Designing a nanobody against a glutaredoxin domain-containing protein

The surface covered by the binder in these trials lies on a glutaredoxin domain-containing protein. It consists of loops and neighbouring parts of helices, and includes a cysteine-containing stretch rich in tryptophan, along with aliphatic, glycine and charged residues.

Target sequence: MKVKVYSTEWCPWCTKVKEWLKENKVKFEEKNVGEDQKAAIEMIEKTGQRGVPVTIYTDKKGKENVIIGYNVAELEKIKG

Starting nanobody (VHH) sequence: EVQLVESGGGLVQAGDSLRLSCTASGRSIDDYAVAWFRQAPGKEREFVSVISALGGKTDYADSVRGRFSISADSAKNTVYLQMNSLKPEDTAVYYCAVIDLRWVRNVRLVGAYDHWGQGTQVTVSS

All structures and binding outcomes described here are computed, and none has been measured. Numbering runs sequentially along each chain and follows no antibody scheme. Target residues are always identified as such, and all others belong to the binder. Each trial edits the template, meaning the best design so far, and is compared with it.

Problem. Trial 1 combines V50F and K57R in CDR2, adding an aromatic ring and exchanging one positive side chain for another. How does it compare with the starting design?

Solution. It comes out behind in the prediction. Neither design is placed reliably on the target, so contacts cannot explain the result, and the effects of the two edits cannot be separated. The starting design remains the template.

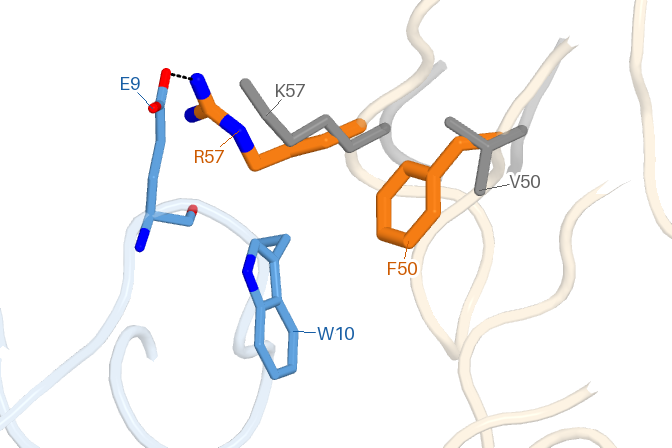
V50F and K57R are shown with old side chains in gray, new ones in orange, and target E9 and W10 in blue. Dashes in these pictures mark polar contacts in a single prediction; the description keeps to bonds found in a majority of the models.

Problem. Trial 2 makes W103Y and R105G in CDR3, shrinking an aromatic side chain and removing a long, charged one. What happens?

Solution. The pair is predicted to be beneficial. The nanobody now has a well-defined position, with Y103 lying against target R50 and G51 and G105 making no consistent contact. Less bulk may let CDR3 settle beside this target loop, but neither edit can be credited alone. Both enter the template.

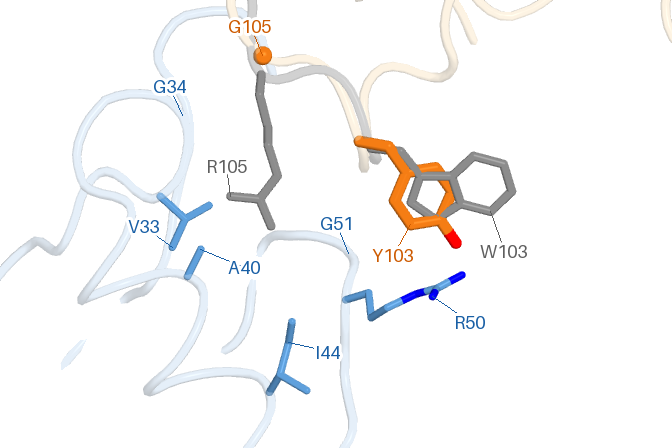
W103Y and R105G appear with target V33, G34, A40, I44, R50 and G51.

Problem. Trial 3 makes K57R alone in CDR2. Does the choice of positive side chain matter?

Solution. The edit is predicted to be neutral. K57 rests against target E9 and W10 and forms a salt bridge with the glutamate, whereas R57 keeps only the tryptophan contact. This suggests that the salt bridge contributes little here. The template keeps lysine.

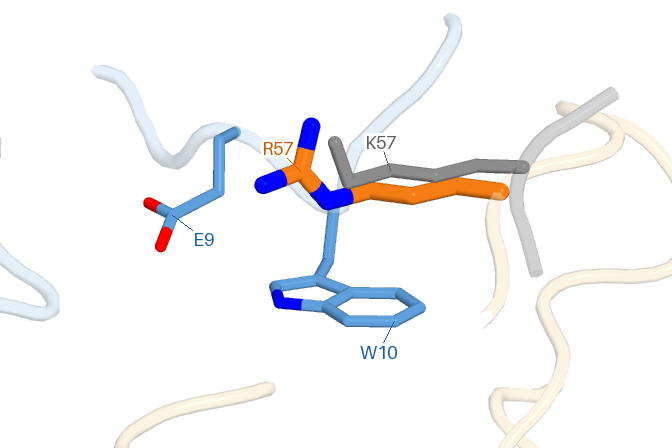
K57R is shown with target E9 and W10.

Problem. Trial 4 makes L101F in CDR3, replacing a branched aliphatic side chain with a ring. How does it fare?

Solution. The variant is a poorer predicted binder. L101 sits against the helical target residues P12 and W13, whose rings offer a nonpolar surface. With F101 the nanobody's placement becomes uncertain, perhaps because the larger, flatter side chain fits less well. Leucine stays.

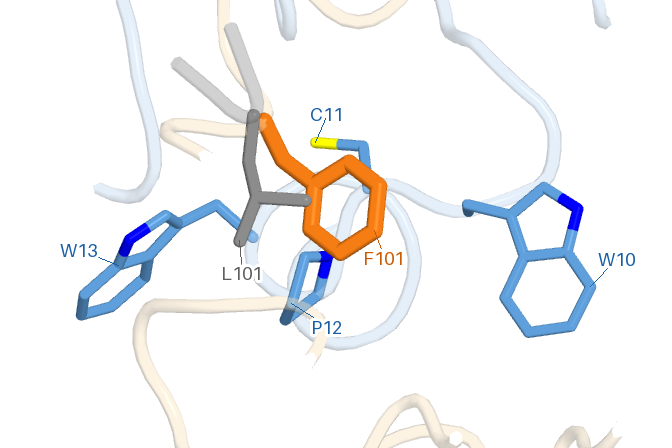
L101F is shown with target W10, C11, P12 and W13.

Problem. Trial 5 trims the same side chain to a methyl group with L101A. What follows?

Solution. The design ranks far lower and is discarded. No dependable arrangement of the complex emerges. Alanine is probably too short to cover target P12 and W13 as leucine does.

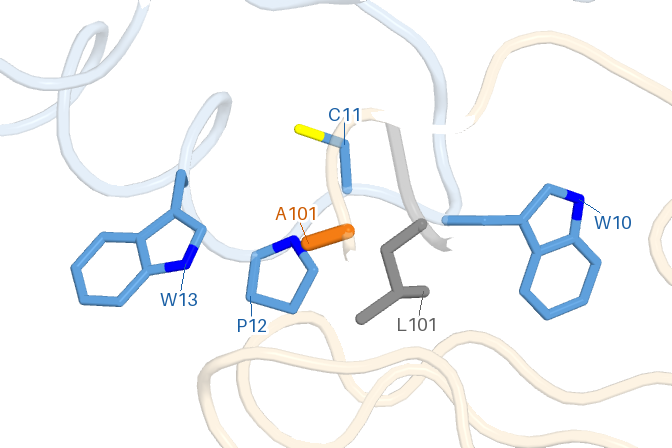
L101A appears with target W10, C11, P12 and W13.

Problem. Trial 6 makes Y103N in CDR3. How does a small amide compare with tyrosine?

Solution. It is predicted to bind worse. Y103 leans on target R50 and G51, while the N103 variant has no clear placement. A broad ring can lie along an arginine side chain and the exposed backbone of a glycine, and asparagine may offer too little surface. Tyrosine is retained.

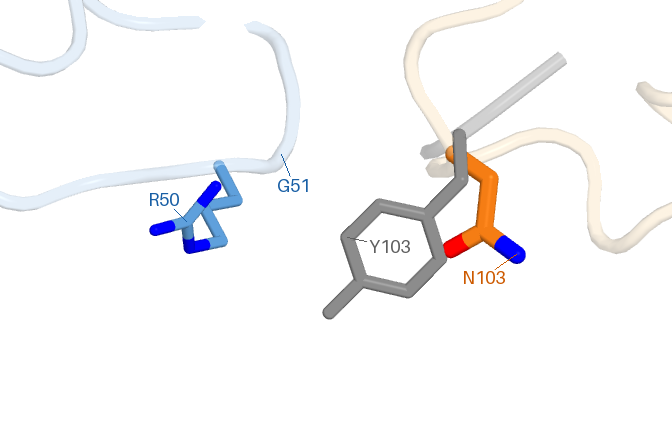
Y103N is shown with target R50 and G51.

Problem. Trial 7 makes R102Q, giving CDR3 a shorter, uncharged side chain. What is the effect?

Solution. The edit is predicted to be strongly deleterious. R102 lies against target W13, and its backbone hydrogen-bonds to the backbone of target V52. With Q102 the complex is poorly defined. Glutamine could make the same backbone bond, so the likely loss is arginine's long, positive side chain, which suits an electron-rich tryptophan ring. R102 stays.

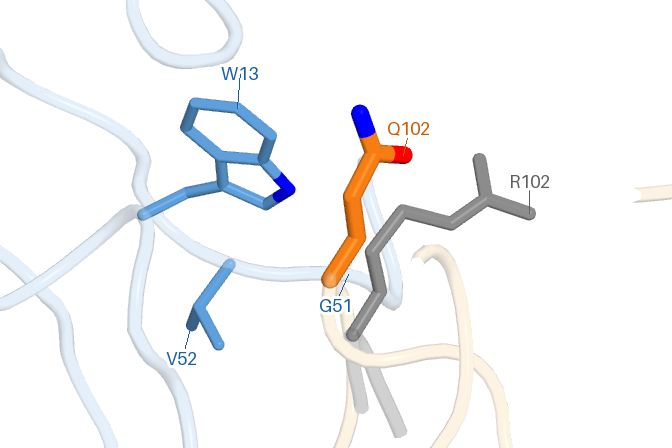
R102Q appears with target W13, G51 and V52.

Problem. Trial 8 makes S52V in CDR2, trading a small polar side chain for a compact nonpolar one. Where does it rank?

Solution. It ranks about level with the template. S52 contacts target W10, and V52 reaches target P12 as well. Elsewhere, the backbone of V104 gains a hydrogen bond to target T8. These additions bring no clear predicted benefit, and serine is kept.

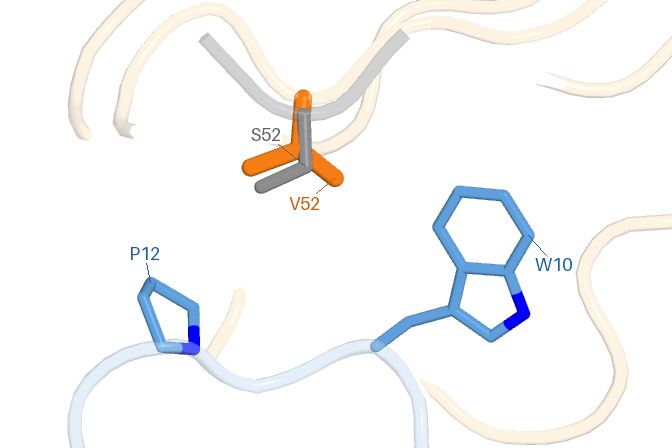
S52V is shown with target W10 and P12.

Problem. Trial 9 puts a negative charge into CDR3 with L101D. How does the design respond?

Solution. It comes out far behind in the prediction and is dropped. Leucine's contact with target P12 and W13 gives way to an uncertain interface. Aspartate is short and costly to remove from water, which plausibly makes it a poor partner for those rings.

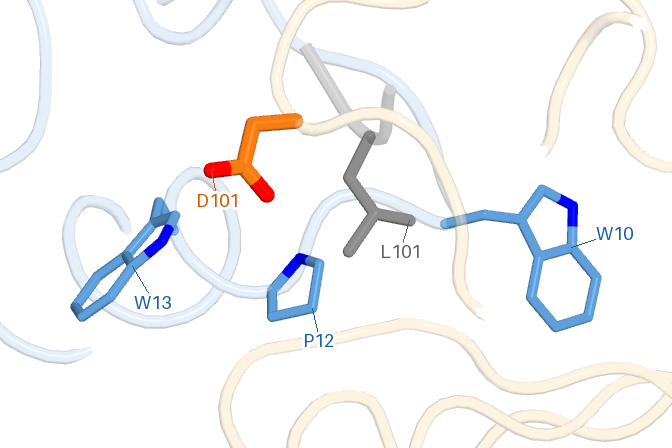
L101D appears with target W10, P12 and W13.

Problem. Trial 10 makes L101M. How does a flexible, unbranched hydrophobic side chain compare with leucine?

Solution. The variant is predicted to bind worse, so L101 remains. Methionine yields no reliable placement in which to examine the contact with target P12 and W13. Hydrophobicity alone seems insufficient, and leucine's branched shape probably matters too.

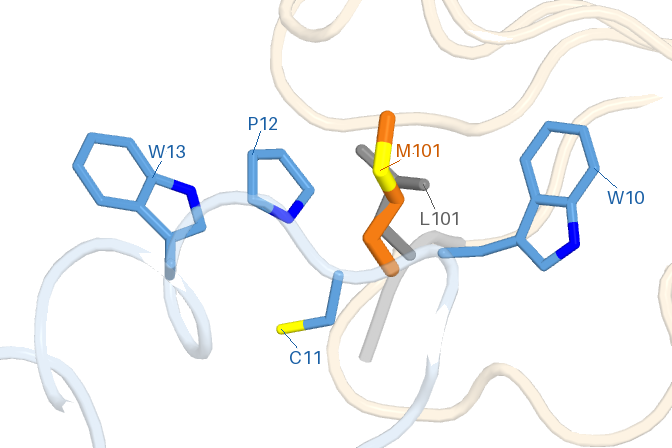
L101M is shown with target W10, C11, P12 and W13.

Problem. Trial 11 makes A33V in CDR1, modestly enlarging a nonpolar side chain. What does this do?

Solution. The result is a far better predicted binder. A33 has no lasting contact with the target, and the new valine only grazes target W10. Around it, S52 gains a hydrogen bond to the backbone of target W10, and R102 gains packing against target G51 and V52. Meanwhile, L101 loses contact with target W13, and Y103 leaves target R50 and G51. Valine's own contact seems too light to explain the gain, so it may act by adjusting how the loops sit. A33V joins the template.

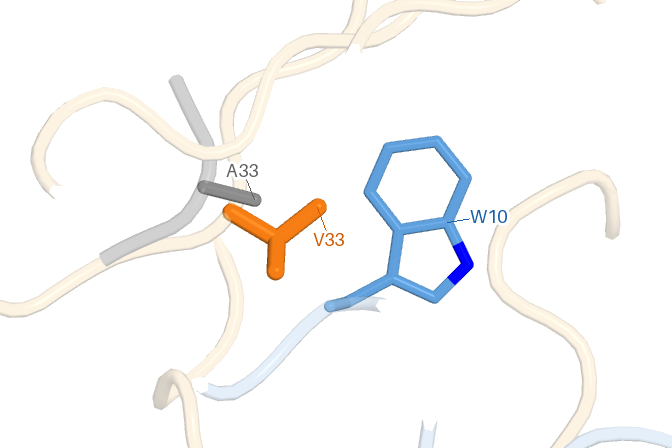
A33V is shown with target W10.

Problem. Trial 12 pairs V50P in CDR2 with R108Y in CDR3, introducing a proline and replacing a charge with an aromatic ring. What is the outcome?

Solution. The pair ranks far lower, and neither edit is kept. In the template, V50 contacts target W10 and R108 has no regular partner on the target. The edited nanobody cannot be placed with confidence. Proline might distort the strand leading into CDR2, but either edit or both could be responsible.

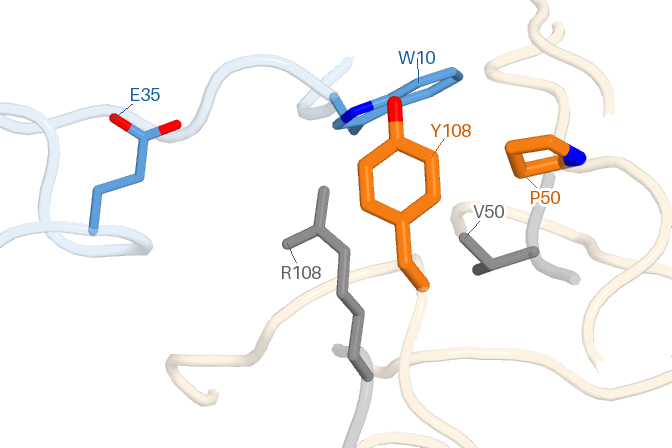
V50P and R108Y appear with target W10 and E35.

Problem. Trial 13 makes L101F on the template that now carries A33V. How does the ring fare in this setting?

Solution. It comes out far behind in the prediction. L101 contacts target P12, while F101 spreads over target C11, P12 and W13. Elsewhere, V104 loses its contact with target A40. The ring may win its wider footprint by shifting the rest of CDR3 unfavorably. Leucine is retained.

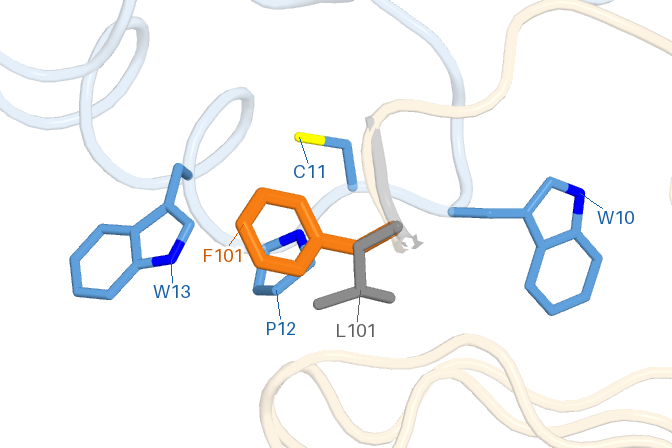
L101F is drawn with target W10, C11, P12 and W13.

Problem. Trial 14 makes R108N in CDR3, exchanging a long, positive side chain for a short amide. What changes?

Solution. The edit is predicted to be deleterious. Neither residue holds a persistent target contact, and R102 actually gains hydrogen bonds to the backbone of target G51 and V52, so the contacts do not explain the result. A lost attraction to the acidic target E35 is one possibility. R108 stays.

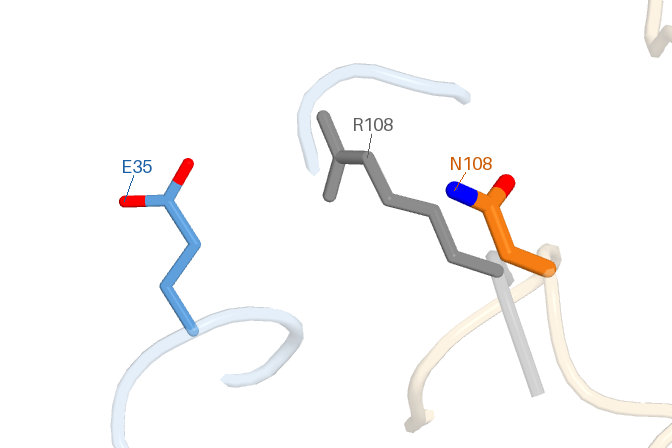
R108N is shown with target E35.

Problem. Trial 15 makes V50F alone in CDR2. How does phenylalanine compare with valine on the current template?

Solution. The design is predicted to bind better. Both residues contact target W10, but phenylalanine presents a broader, aromatic surface that may fit the tryptophan more fully. In CDR3, L101 regains target W13, V104 reaches target M43, and G105 forms a backbone-to-backbone hydrogen bond with target V33. Binder D59 loses contact with target W10. V50F enters the template. The same edit is part of the lower-ranked pair in trial 1, so its value may depend on the surrounding sequence.

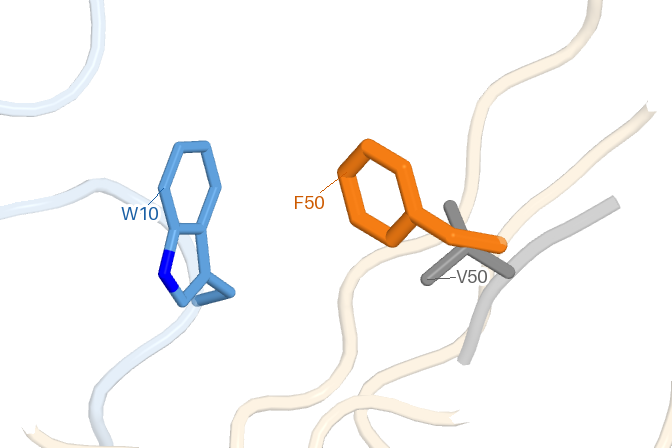
V50F appears with target W10.

Problem. Trial 16 makes Y103L in CDR3, going from an aromatic to an aliphatic side chain. Where does it land?

Solution. It is a much poorer predicted binder. Y103 only brushes target T8, W10 and V52, and L103 is similarly light against target W10 and R50. L101 gains contact with target C11 and V104 gains a backbone-to-backbone hydrogen bond with target R50, but G105 loses its bond with target V33. Tyrosine may therefore help to shape CDR3, a role that would also fit the Y103N result. Y103 is kept.

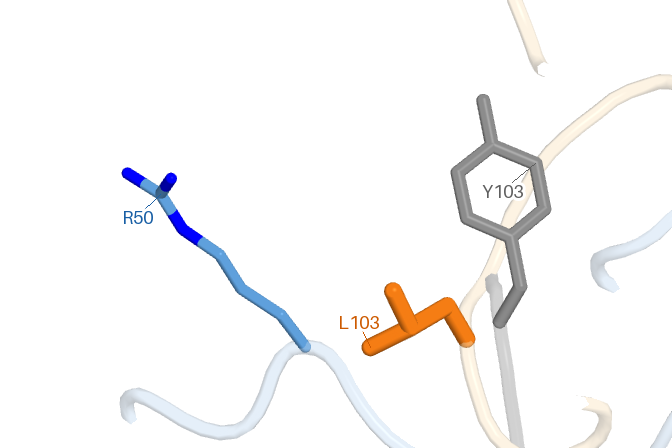
Y103L is shown with target R50.

Problem. Trial 17 lengthens a polar side chain in CDR2 with S52Q. What results?

Solution. The variant ranks much lower, and serine remains. S52 sits against target W10 and hydrogen-bonds to its backbone. Q52 contacts target W10 and P12 without that bond, and both L101 and R102 lose target W13. Since compact valine is tolerated on an earlier template that lacks the bond, glutamine probably suffers from its length, the lost bond, or both.

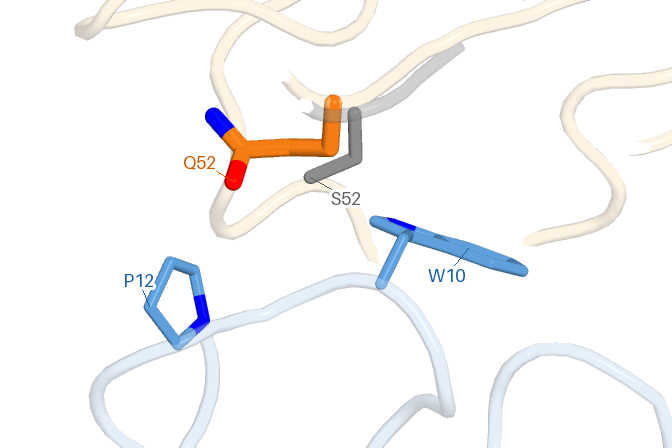
S52Q appears with target W10 and P12.

Problem. Trial 18 places a polar ring in CDR3 with L101H. How does it compare?

Solution. It is predicted to bind far worse and is not adopted. H101 contacts target P12 and W13 as leucine does, and L54 gains contact with target W13. However, K57 loses its salt bridge with target E9, R102 loses target W13, and V104 loses target M43. Histidine seems to reach the same patch while unsettling other parts of the interface.

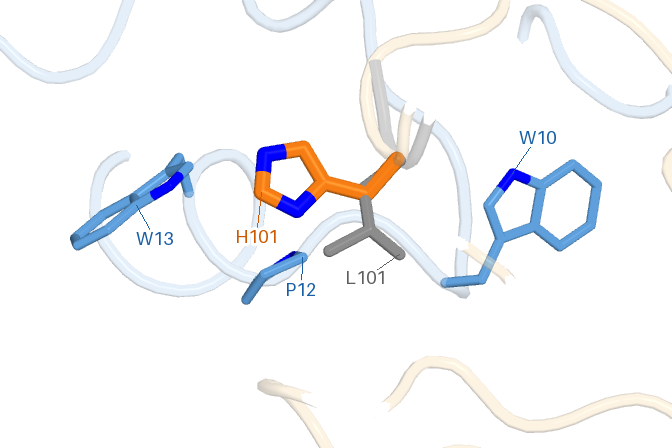
L101H is shown with target W10, P12 and W13.

The best design overall is the template from trial 15, carrying A33V, V50F, W103Y and R105G. It ranks far higher than the starting design, and its interface is predicted with confidence.

Final sequence: EVQLVESGGGLVQAGDSLRLSCTASGRSIDDYVVAWFRQAPGKEREFVSFISALGGKTDYADSVRGRFSISADSAKNTVYLQMNSLKPEDTAVYYCAVIDLRYVGNVRLVGAYDHWGQGTQVTVSS

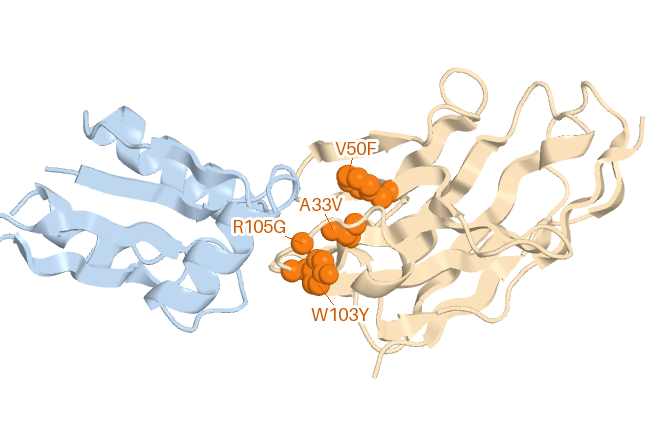
The whole final complex is shown with the target in pale blue, the binder in pale orange, and side chains that differ from the start as orange spheres.

The predictions favor a binder that surrounds target W10 with largely nonpolar surface. Binder V33, F50, S52, K57 and V107 all contact it, with valine preferred to alanine at position 33 and phenylalanine to valine at 50. Position 52 suits a small residue, and serine can also bond to the target backbone. On the adjoining helix, L54 contacts target P12, L101 covers target P12 and W13, and R102 lies against target W13 while bonding to the backbone of target V52. Leucine outranks every alternative tried at position 101, and arginine far outranks glutamine at 102.

Further along CDR3, the favored design has tyrosine at 103, apparently for loop shape, and the nonpolar V104 against target V33, A40, M43, R50 and G51, followed by G105 and its backbone hydrogen bond. Positive side chains at 57 and 108 form salt bridges with target E9 and E35 respectively, though the first appears dispensable in trial 3. The roles of L54, V104 and V107 rest on modelled contacts alone, and R105G is never tested separately.

The predictions argue against making position 101 smaller, unbranched, aromatic or charged, against glutamine at 52, and against giving up the ring at 103 or the arginines at 102 and 108. Proline at 50 is suspect, though it is tried only in a pair. Extra contacts at one position often come with losses elsewhere, so the predictions favor side chains that fit their own patch while leaving the rest of the interface in place.